# Mutating a nanobody against a Clostridiales carbohydrate-binding protein

The target is a carbohydrate-binding domain-containing protein from a Clostridiales bacterium.

Target sequence: MEYSSFVFSNSPKWACVPSAIIEHWHWEGDKPFRPFSFAQLCGVYGKGLFVRLWSFEENPRCVCTKRDDPVYQDSCLELFLQLVPGNTAYINIEMNCKGVYLSQFGKKRMNRVFLKDCCKLEPVVYAFELEEDGGTAWGIELFLSEDLVSEIYGMEYTLQPCTFKGNFYKCGDKTPRAHYGAYFPVGSAALGFHNPSKFGSISLK

Starting nanobody, numbered sequentially along the chain: QVQLVESGGGLVQVGGSLRLSCVVSGSSFDDFIIGWYRQAPGKRREMVADILADTIRMYAGSVKGRFTISRDNAKKTSYLQMNNVKPEDTGVYYCRLEDTEDYWGQGTQVTVSS

Here is the predicted structure of the unmutated complex.
Amino acid sequence: MEYSSFVFSNSPKWACVPSAIIEHWHWEGDKPFRPFSFAQLCGVYGKGLFVRLWSFEENPRCVCTKRDDPVYQDSCLELFLQLVPGNTAYINIEMNCKGVYLSQFGKKRMNRVFLKDCCKLEPVVYAFELEEDGGTAWGIELFLSEDLVSEIYGMEYTLQPCTFKGNFYKCGDKTPRAHYGAYFPVGSAALGFHNPSKFGSISLK
Amino acid sequence: QVQLVESGGGLVQVGGSLRLSCVVSGSSFDDFIIGWYRQAPGKRREMVADILADTIRMYAGSVKGRFTISRDNAKKTSYLQMNNVKPEDTGVYYCRLEDTEDYWGQGTQVTVSS
Repeated sequence: MEYSSFVFSNSPKWACVPSAIIEHWHWEGDKPFRPFSFAQLCGVYGKGLFVRLWSFEENPRCVCTKRDDPVYQDSCLELFLQLVPGNTAYINIEMNCKGVYLSQFGKKRMNRVFLKDCCKLEPVVYAFELEEDGGTAWGIELFLSEDLVSEIYGMEYTLQPCTFKGNFYKCGDKTPRAHYGAYFPVGSAALGFHNPSKFGSISLK
Repeated sequence: QVQLVESGGGLVQVGGSLRLSCVVSGSSFDDFIIGWYRQAPGKRREMVADILADTIRMYAGSVKGRFTISRDNAKKTSYLQMNNVKPEDTGVYYCRLEDTEDYWGQGTQVTVSS
């Protein structure tokens, strides 16, 4: 029911960060596709949030090339964050295997604002590859600075031990086998990942 | 006392090769996660390569297929083999040793010239 992680003093200590397993698959067809997919999230005092997501998806689709292209059509890893208690507005960042991303903010699925239109700062997104015995994963490392979060919410945000809401996702609308995975279950009745009532609890200690 | 000393940096032409070394002293090297990070002027320090376990290696997408990380436990040394270097590979390269503590070397400069 909860993802628990840490706030570090200087830099992420990824070996200490628990892995979230993206294993709740939704809206599946006759031939389900469930690539092993994982996420890690932690904080660093005075800097912000660091996130890694990766998937053991062979031959990921990667057609989008420009910021805010519809990367959810590609092989895609996603992060949704509702960071301010009492404020239902949430950030969604969606990323393909080359680090092309879209980023938006709003209270609902509809009428979301792109971060490029409201912020001078931007998420820092890096693509990586993880080689494990017999397999390869594509992945994304993401950094959200305190200053960027402050710009998004229009208030001072300082990273400290806290609890907030969010989720981690794996998808691919136009991949050979469309798939939709979540760390926190979204439920079969949902109309997609944009369902804040199904965000789970994320704690930093 | 744990110390990390990088070496092997310098000037290298585009498309060339360079091998960085990181010698670790004052620890039992075998038990740590060993990594290489880099920092270009005005940018944040980014992961280049990590050895997470004997059979698990992690590479930045920008260096995939060009860089290889390895280690020699007998010499307590980690290596970063840089092949087919590009101008964007220019920066200070740091080795990192991770356990319950976080250890960094002083860095070694790599400059890729056209």

Nothing here was measured: the structures and the effects on binding are all computational predictions.

## 1. T100D

The predicted binding verdict for T100D in the binder is essentially steady. In CDR3, T100 only grazes target K13, whereas D100 makes a backbone hydrogen bond to it. Elsewhere, binder T55 loses its main-chain hydrogen bond with target D133. An acid near a lysine looks attractive, but brings no clear net gain, so the starting design remains the incumbent, the best so far.

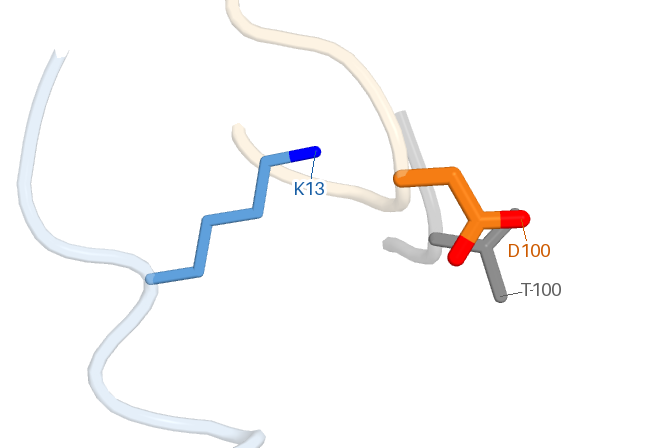
Binder mutation T100D beside target K13, with the old side chain in gray, the new one in orange and the target in blue. Throughout, dashed lines are the polar contacts of just the one model drawn; a bond that most other predictions lack is treated as absent in the text.

## 2. R96S and T100Y

The model suggests that R96S with T100Y lowers affinity. Binder R96, in CDR3, hydrogen-bonds to the backbone of target P12, which a short serine would struggle to reach, and tyrosine adds bulk near target K13. The candidate cannot be placed reliably on the target, so either mutation could be responsible. Neither is kept.

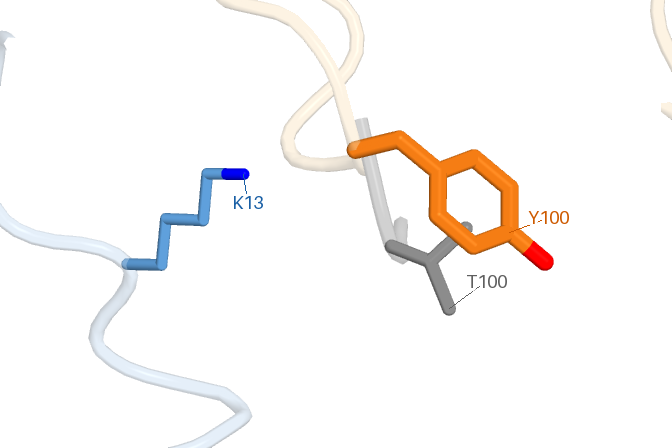
T100Y near target K13, with the variant laid onto the incumbent's pose.

## 3. T55N

With T55N, predicted binding goes down. T55 lies in CDR2, against target D133, and the asparagine version finds no convincing orientation. The first candidate gave up the main-chain bond to D133 without harm, so that bond is an unlikely explanation. Threonine's branched side chain may instead help shape the loop, and it stays.

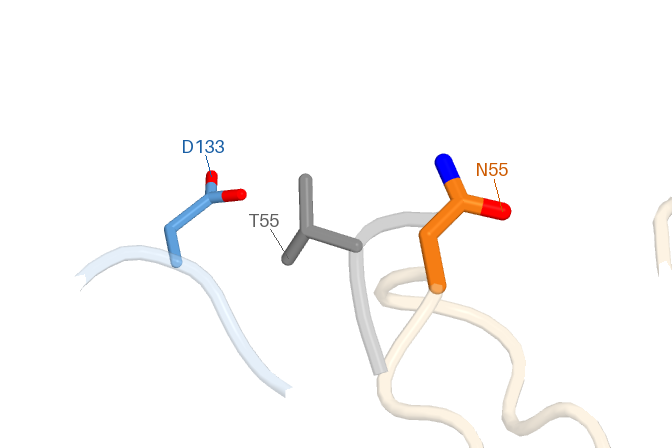
T55N beside target D133.

## 4. T55G and E98D

For T55G plus E98D, the computed verdict is weaker binding. Glycine removes the side chain at binder position 55 and probably loosens CDR2. In CDR3, E98 rests on target K13 and hydrogen-bonds to the backbone of the helical residues W14 and A15; aspartate keeps the charge but has less reach. With no trustworthy complex, we cannot separate these effects, and the incumbent stands.

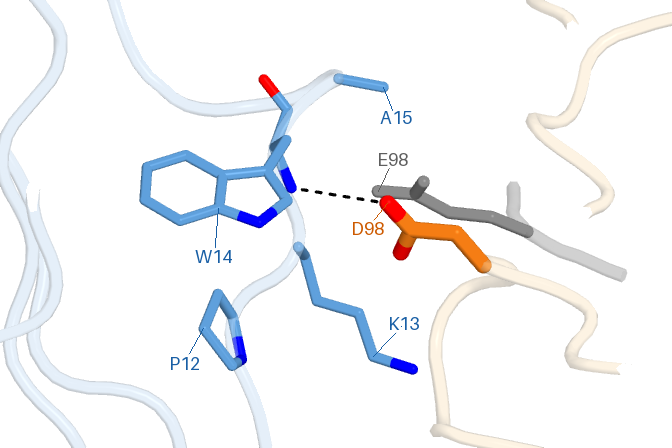
E98D alongside target P12, K13, W14 and A15.

## 5. R96G, E98P and D102L

Together, R96G, E98P and D102L leave modelled affinity lower than before. These CDR3 mutations remove the polar side chains that bond to the target's S11–A15 stretch: R96 to P12, E98 to W14 and A15, and D102 to S11. Glycine and proline could also reshape the loop. The binding arrangement becomes uncertain, and the set is discarded.

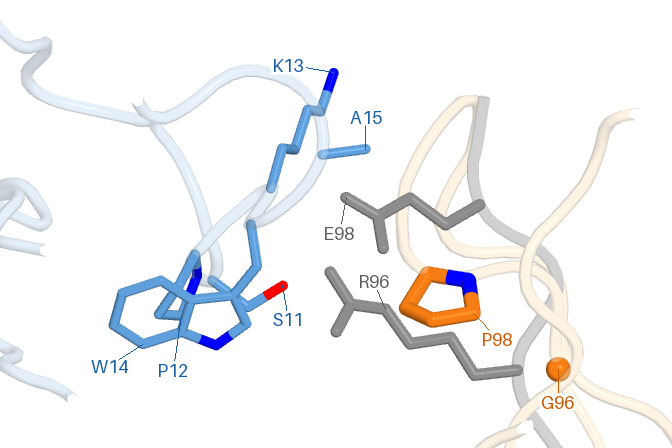
E98P and R96G facing target residues S11 through A15.

## 6. T55G and M58L

When T55G is paired with M58L, binding is expected to fall. Binder M58, in CDR2, lies against target R52 and F128. Leucine is similarly hydrophobic but branched, and might fit differently. However, the model offers no dependable placement, and T55G also appeared in an earlier unsuccessful pair, so we learn little about leucine itself. Both are dropped.

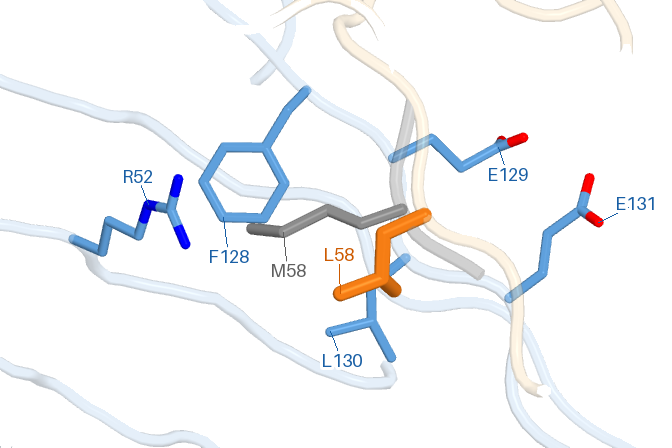
M58L overlaid on the incumbent's pose, near target R52 and F128 through E131.

## 7. I56P

The verdict on I56P is poorer predicted binding. Binder I56 leans on target L130 and E132, at the start of a CDR2 segment that pairs backbone to backbone with a target strand. Proline restricts the main chain and has no amide hydrogen, so it could distort that segment. This is an inference, since the candidate's position is unresolved. Isoleucine stays.

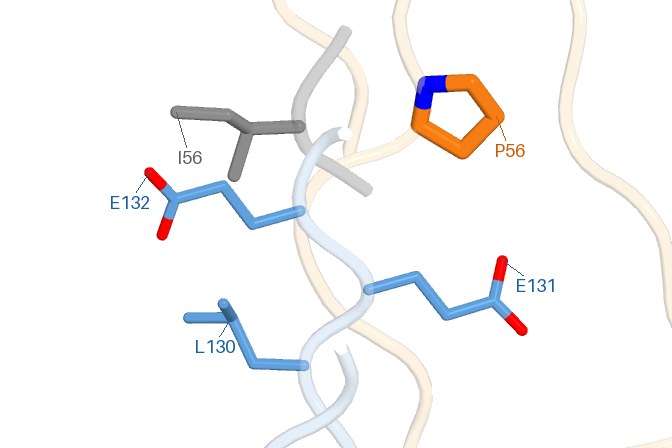
I56P laid onto the incumbent's pose, beside target L130, E131 and E132.

## 8. R57K, M58V and E98D

The model suggests that R57K, M58V and E98D together reduce affinity. Binder R57 bonds to target E131 through its backbone, which lysine should also allow. Valine shortens the side chain facing target R52 and F128, and aspartate shortens the one reaching target W14 and A15. Each mutation looks modest, yet the combination yields no credible complex and is set aside.

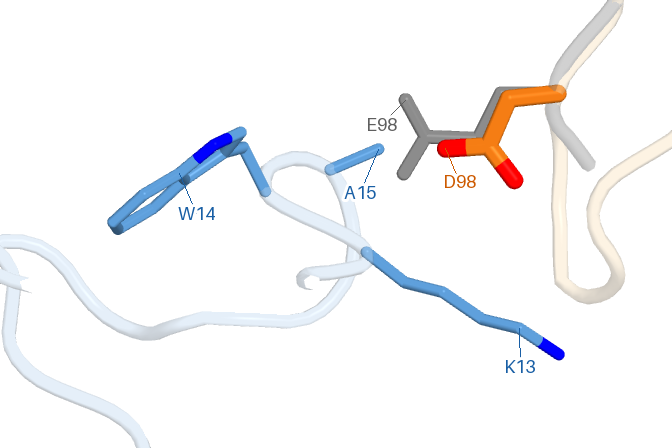
E98D near target K13, W14 and A15, with the variant superposed on the incumbent's pose.

## 9. Y59F and E98D

With Y59F and E98D, computed binding goes down. Binder Y59, in CDR2, pairs its backbone with target E129 and lies against E131; phenylalanine removes only the hydroxyl. Again the binder has no well-defined placement. E98D recurs in these unsuccessful combinations, which makes it suspect, but it has not been tested alone. The starting design remains the incumbent.

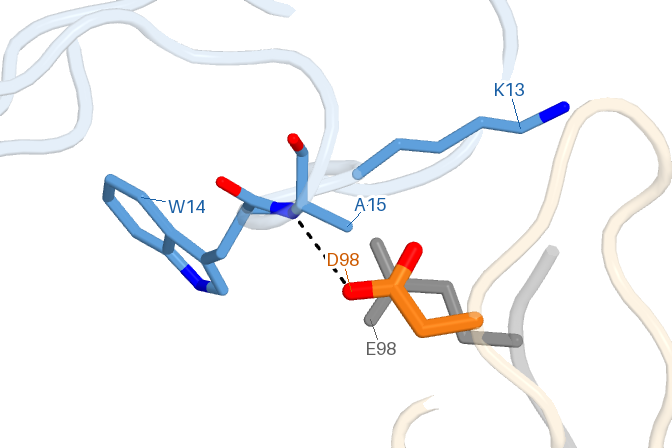
E98D beside target K13, W14 and A15.

## 10. L52Y and I56R

The predicted verdict for L52Y with I56R is greatly improved binding. In CDR2, L52 only brushes target L130, and Y52 lightly touches both L130 and target R52. Binder R56 keeps the contact with target E132 but gives up isoleucine's packing on L130, while binder T55 loses its main-chain bond to target D133.

These contacts hardly explain so large a gain. Arginine's positive charge plausibly suits the target's acidic E131, E132 and D133, but we cannot divide the credit. Both mutations enter the new incumbent.

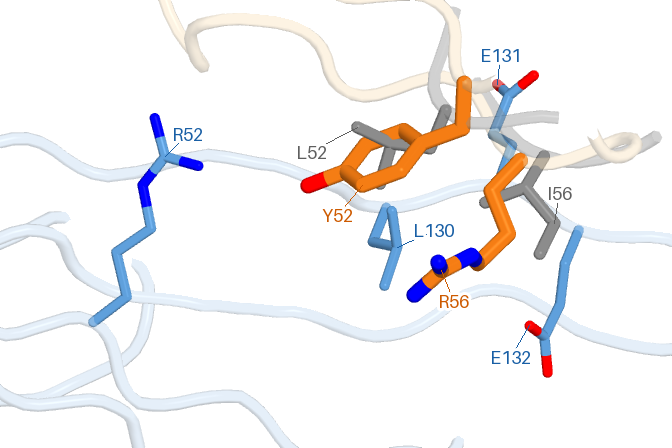
I56R and L52Y with target R52, L130, E131 and E132.

## 11. T55N, R96I and E101P

Modelled affinity with T55N, R96I and E101P is far below the incumbent's. Binder T55 now has no persistent target contact, though asparagine was already unfavorable there. In CDR3, isoleucine cannot reproduce R96's hydrogen bond to target P12, and proline stiffens the chain where E101 skims target K13. No reliable complex emerges to distinguish these possibilities, and all are rejected.

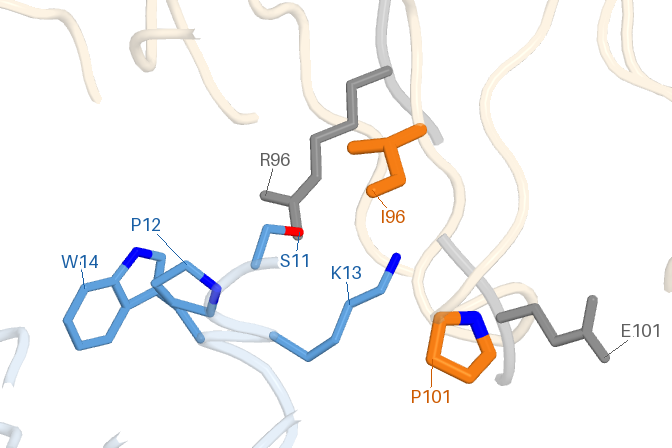
R96I and E101P near target S11, P12, K13 and W14.

## 12. Y59L, R96L and T100V

Under Y59L, R96L and T100V, predicted binding drops sharply. The binder loses the aromatic ring lying on target E131 and the arginine bonding to target P12. Its T100, now making a backbone hydrogen bond to target K13, becomes valine. Purely aliphatic side chains may suit these polar surfaces badly, although the orientation is too uncertain to tell. The incumbent is unchanged.

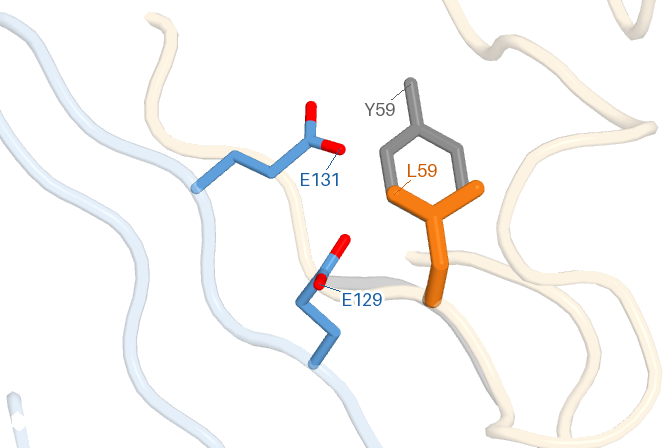
Y59L beside target E129 and E131.

## 13. D54T

For D54T, the computed verdict is much stronger binding. In CDR2, D54 has no lasting target contact, and T54 merely grazes target E132. The larger changes are around it: binder T55 gains a hydrogen bond to target D133, and binder R56 forms a salt bridge with E132. Farther away, binder D102 gains a salt bridge with target K13, while binder E98 stops packing on target W14.

Removing a negative charge beside an acidic patch probably relieves repulsion and lets the neighbors engage. This single mutation is carried forward.

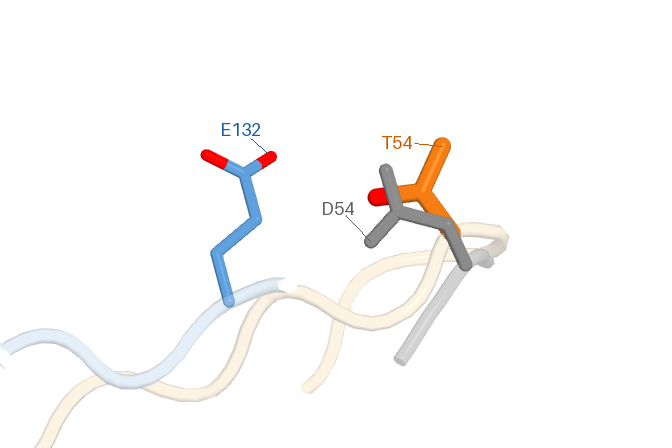
D54T next to target E132.

## 14. M58W

The model suggests that M58W leaves affinity much lower. In the incumbent, binder M58 contacts target R52, F128 and L130; tryptophan retains only F128 and L130. Binder T55 also loses its hydrogen bonds to target D133, and binder R56 comes away from L130. The rigid indole seems too bulky here, perhaps displacing the neighboring part of CDR2. Methionine is retained.

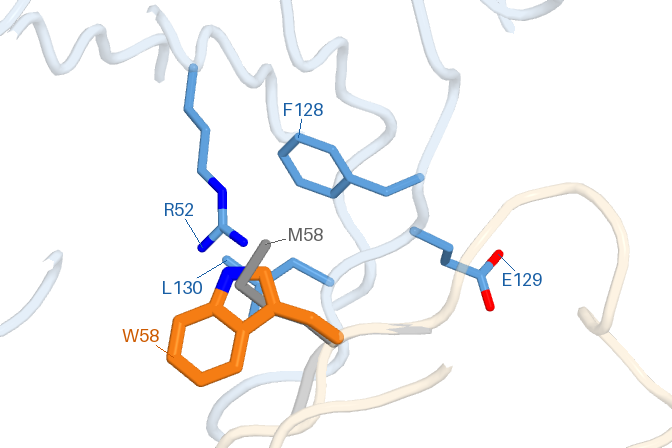
M58W among target R52, F128, E129 and L130.

## 15. T55G, Y59P and T100S

With T55G, Y59P and T100S, expected binding falls steeply. Glycine removes the binder's threonine hydroxyl near target D133. Proline at binder position 59 removes the ring against target E131 and an amide hydrogen available for pairing with E129. Serine trims a CDR3 residue only lightly touching target K13. The CDR2 mutations look the more disruptive, but without a credible complex that remains conjecture. None is kept.

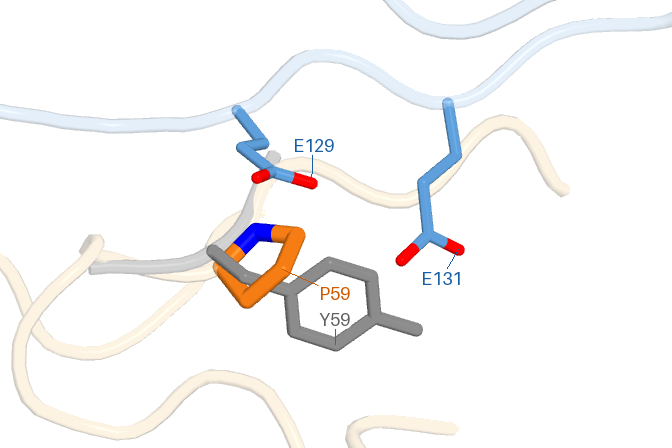
Y59P beside target E129 and E131.

## 16. I33T, R57K and M58V

The verdict for I33T, R57K and M58V is improved predicted binding. Binder K57 preserves the backbone pairing with target E131. Binder V58 still packs on target F128 and L130 but leaves R52, so losing R52 was probably not tryptophan's main problem. Valine is compact and favors strand geometry, which may suit this segment.

In CDR1, T33 only brushes target A15, where I33 packed, and binder Y52 now settles against A15. Binder E98 loses its contacts with target K13, W14 and A15, so these appear dispensable here. R57K and M58V fared poorly alongside E98D, but the background has changed too, so no single mutation explains the difference. All three join the incumbent.

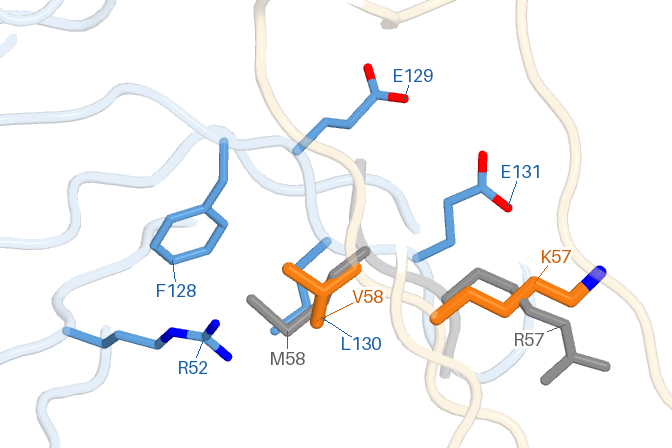
M58V and R57K along target F128 through E131, with target R52 nearby.

## 17. D50S

The model suggests that D50S leaves affinity about where it was. Binder D50, in CDR2, forms a salt bridge with target R52, whereas serine makes no consistent contact. The bridge apparently contributes little overall, perhaps because burying the charges costs about as much as pairing them returns. The incumbent keeps D50.

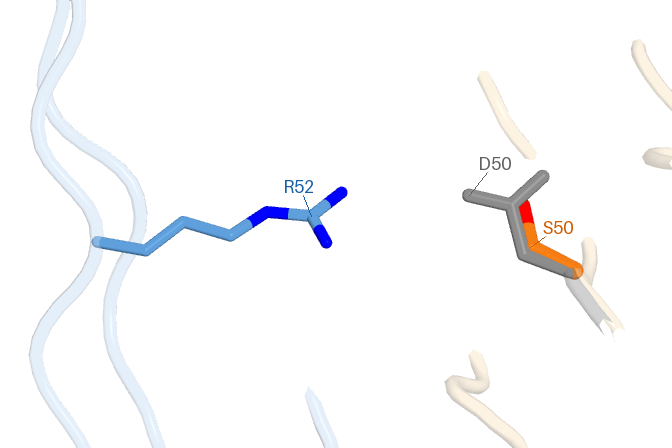
D50S opposite target R52.

## 18. D50A and Y52F

With D50A and Y52F, predicted binding goes down substantially. The nanobody also adopts a different pose. Binder D50's salt bridge to target R52 gives way to a glancing contact between A50 and target L191. Binder Y52 packed on target W14 and A15, but F52 lies against target W27 and Y180.

Since serine was tolerated at position 50, losing the bridge alone is an unlikely cause. The missing tyrosine hydroxyl, the alanine or their combination may be responsible. Neither mutation is adopted.

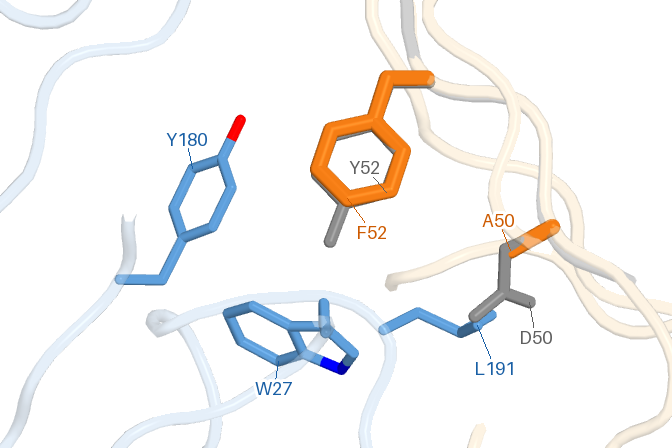
Y52F and D50A with target W27, Y180 and L191, the old binder laid onto the new pose.

## The best design

Candidate 16 is the best overall, carrying I33T, L52Y, D54T, I56R, R57K and M58V. Its interface is modelled with confidence, and its predicted binding is far better than the starting design's.

Final sequence: QVQLVESGGGLVQVGGSLRLSCVVSGSSFDDFTIGWYRQAPGKRREMVADIYATTRKVYAGSVKGRFTISRDNAKKTSYLQMNNVKPEDTGVYYCRLEDTEDYWGQGTQVTVSS

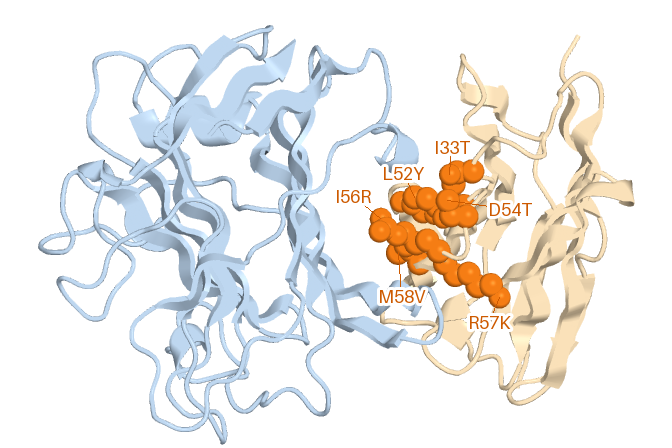
The whole final complex, with the target in pale blue, the binder in pale orange and side chains that differ from the start as orange spheres.

## What this target wants

The predictions favor a binder that runs along the target's A127–E132 strand, with binder K57, Y59 and framework G61 pairing their backbones with E131, E129 and A127. Proline in or beside this segment is best avoided.

Around the target's acidic residues, they favor positive or neutral polar side chains: binder R56 against E132, framework K64 against E129, T55 bonding to D133, and threonine rather than aspartate at 54. Target F128 and L130 suit a modest hydrophobic residue at binder position 58, such as valine or methionine, but not tryptophan.

At the second patch, the favored arrangement has binder Y52 on target W14 and A15, binder R96 reaching the backbone of target P12, and binder D99 and T100 making backbone hydrogen bonds to target K13. Keeping Y52, T55, Y59 and R96 is the cautious choice, although only T55 was replaced on its own. Binder D50's salt bridge to target R52 appears optional.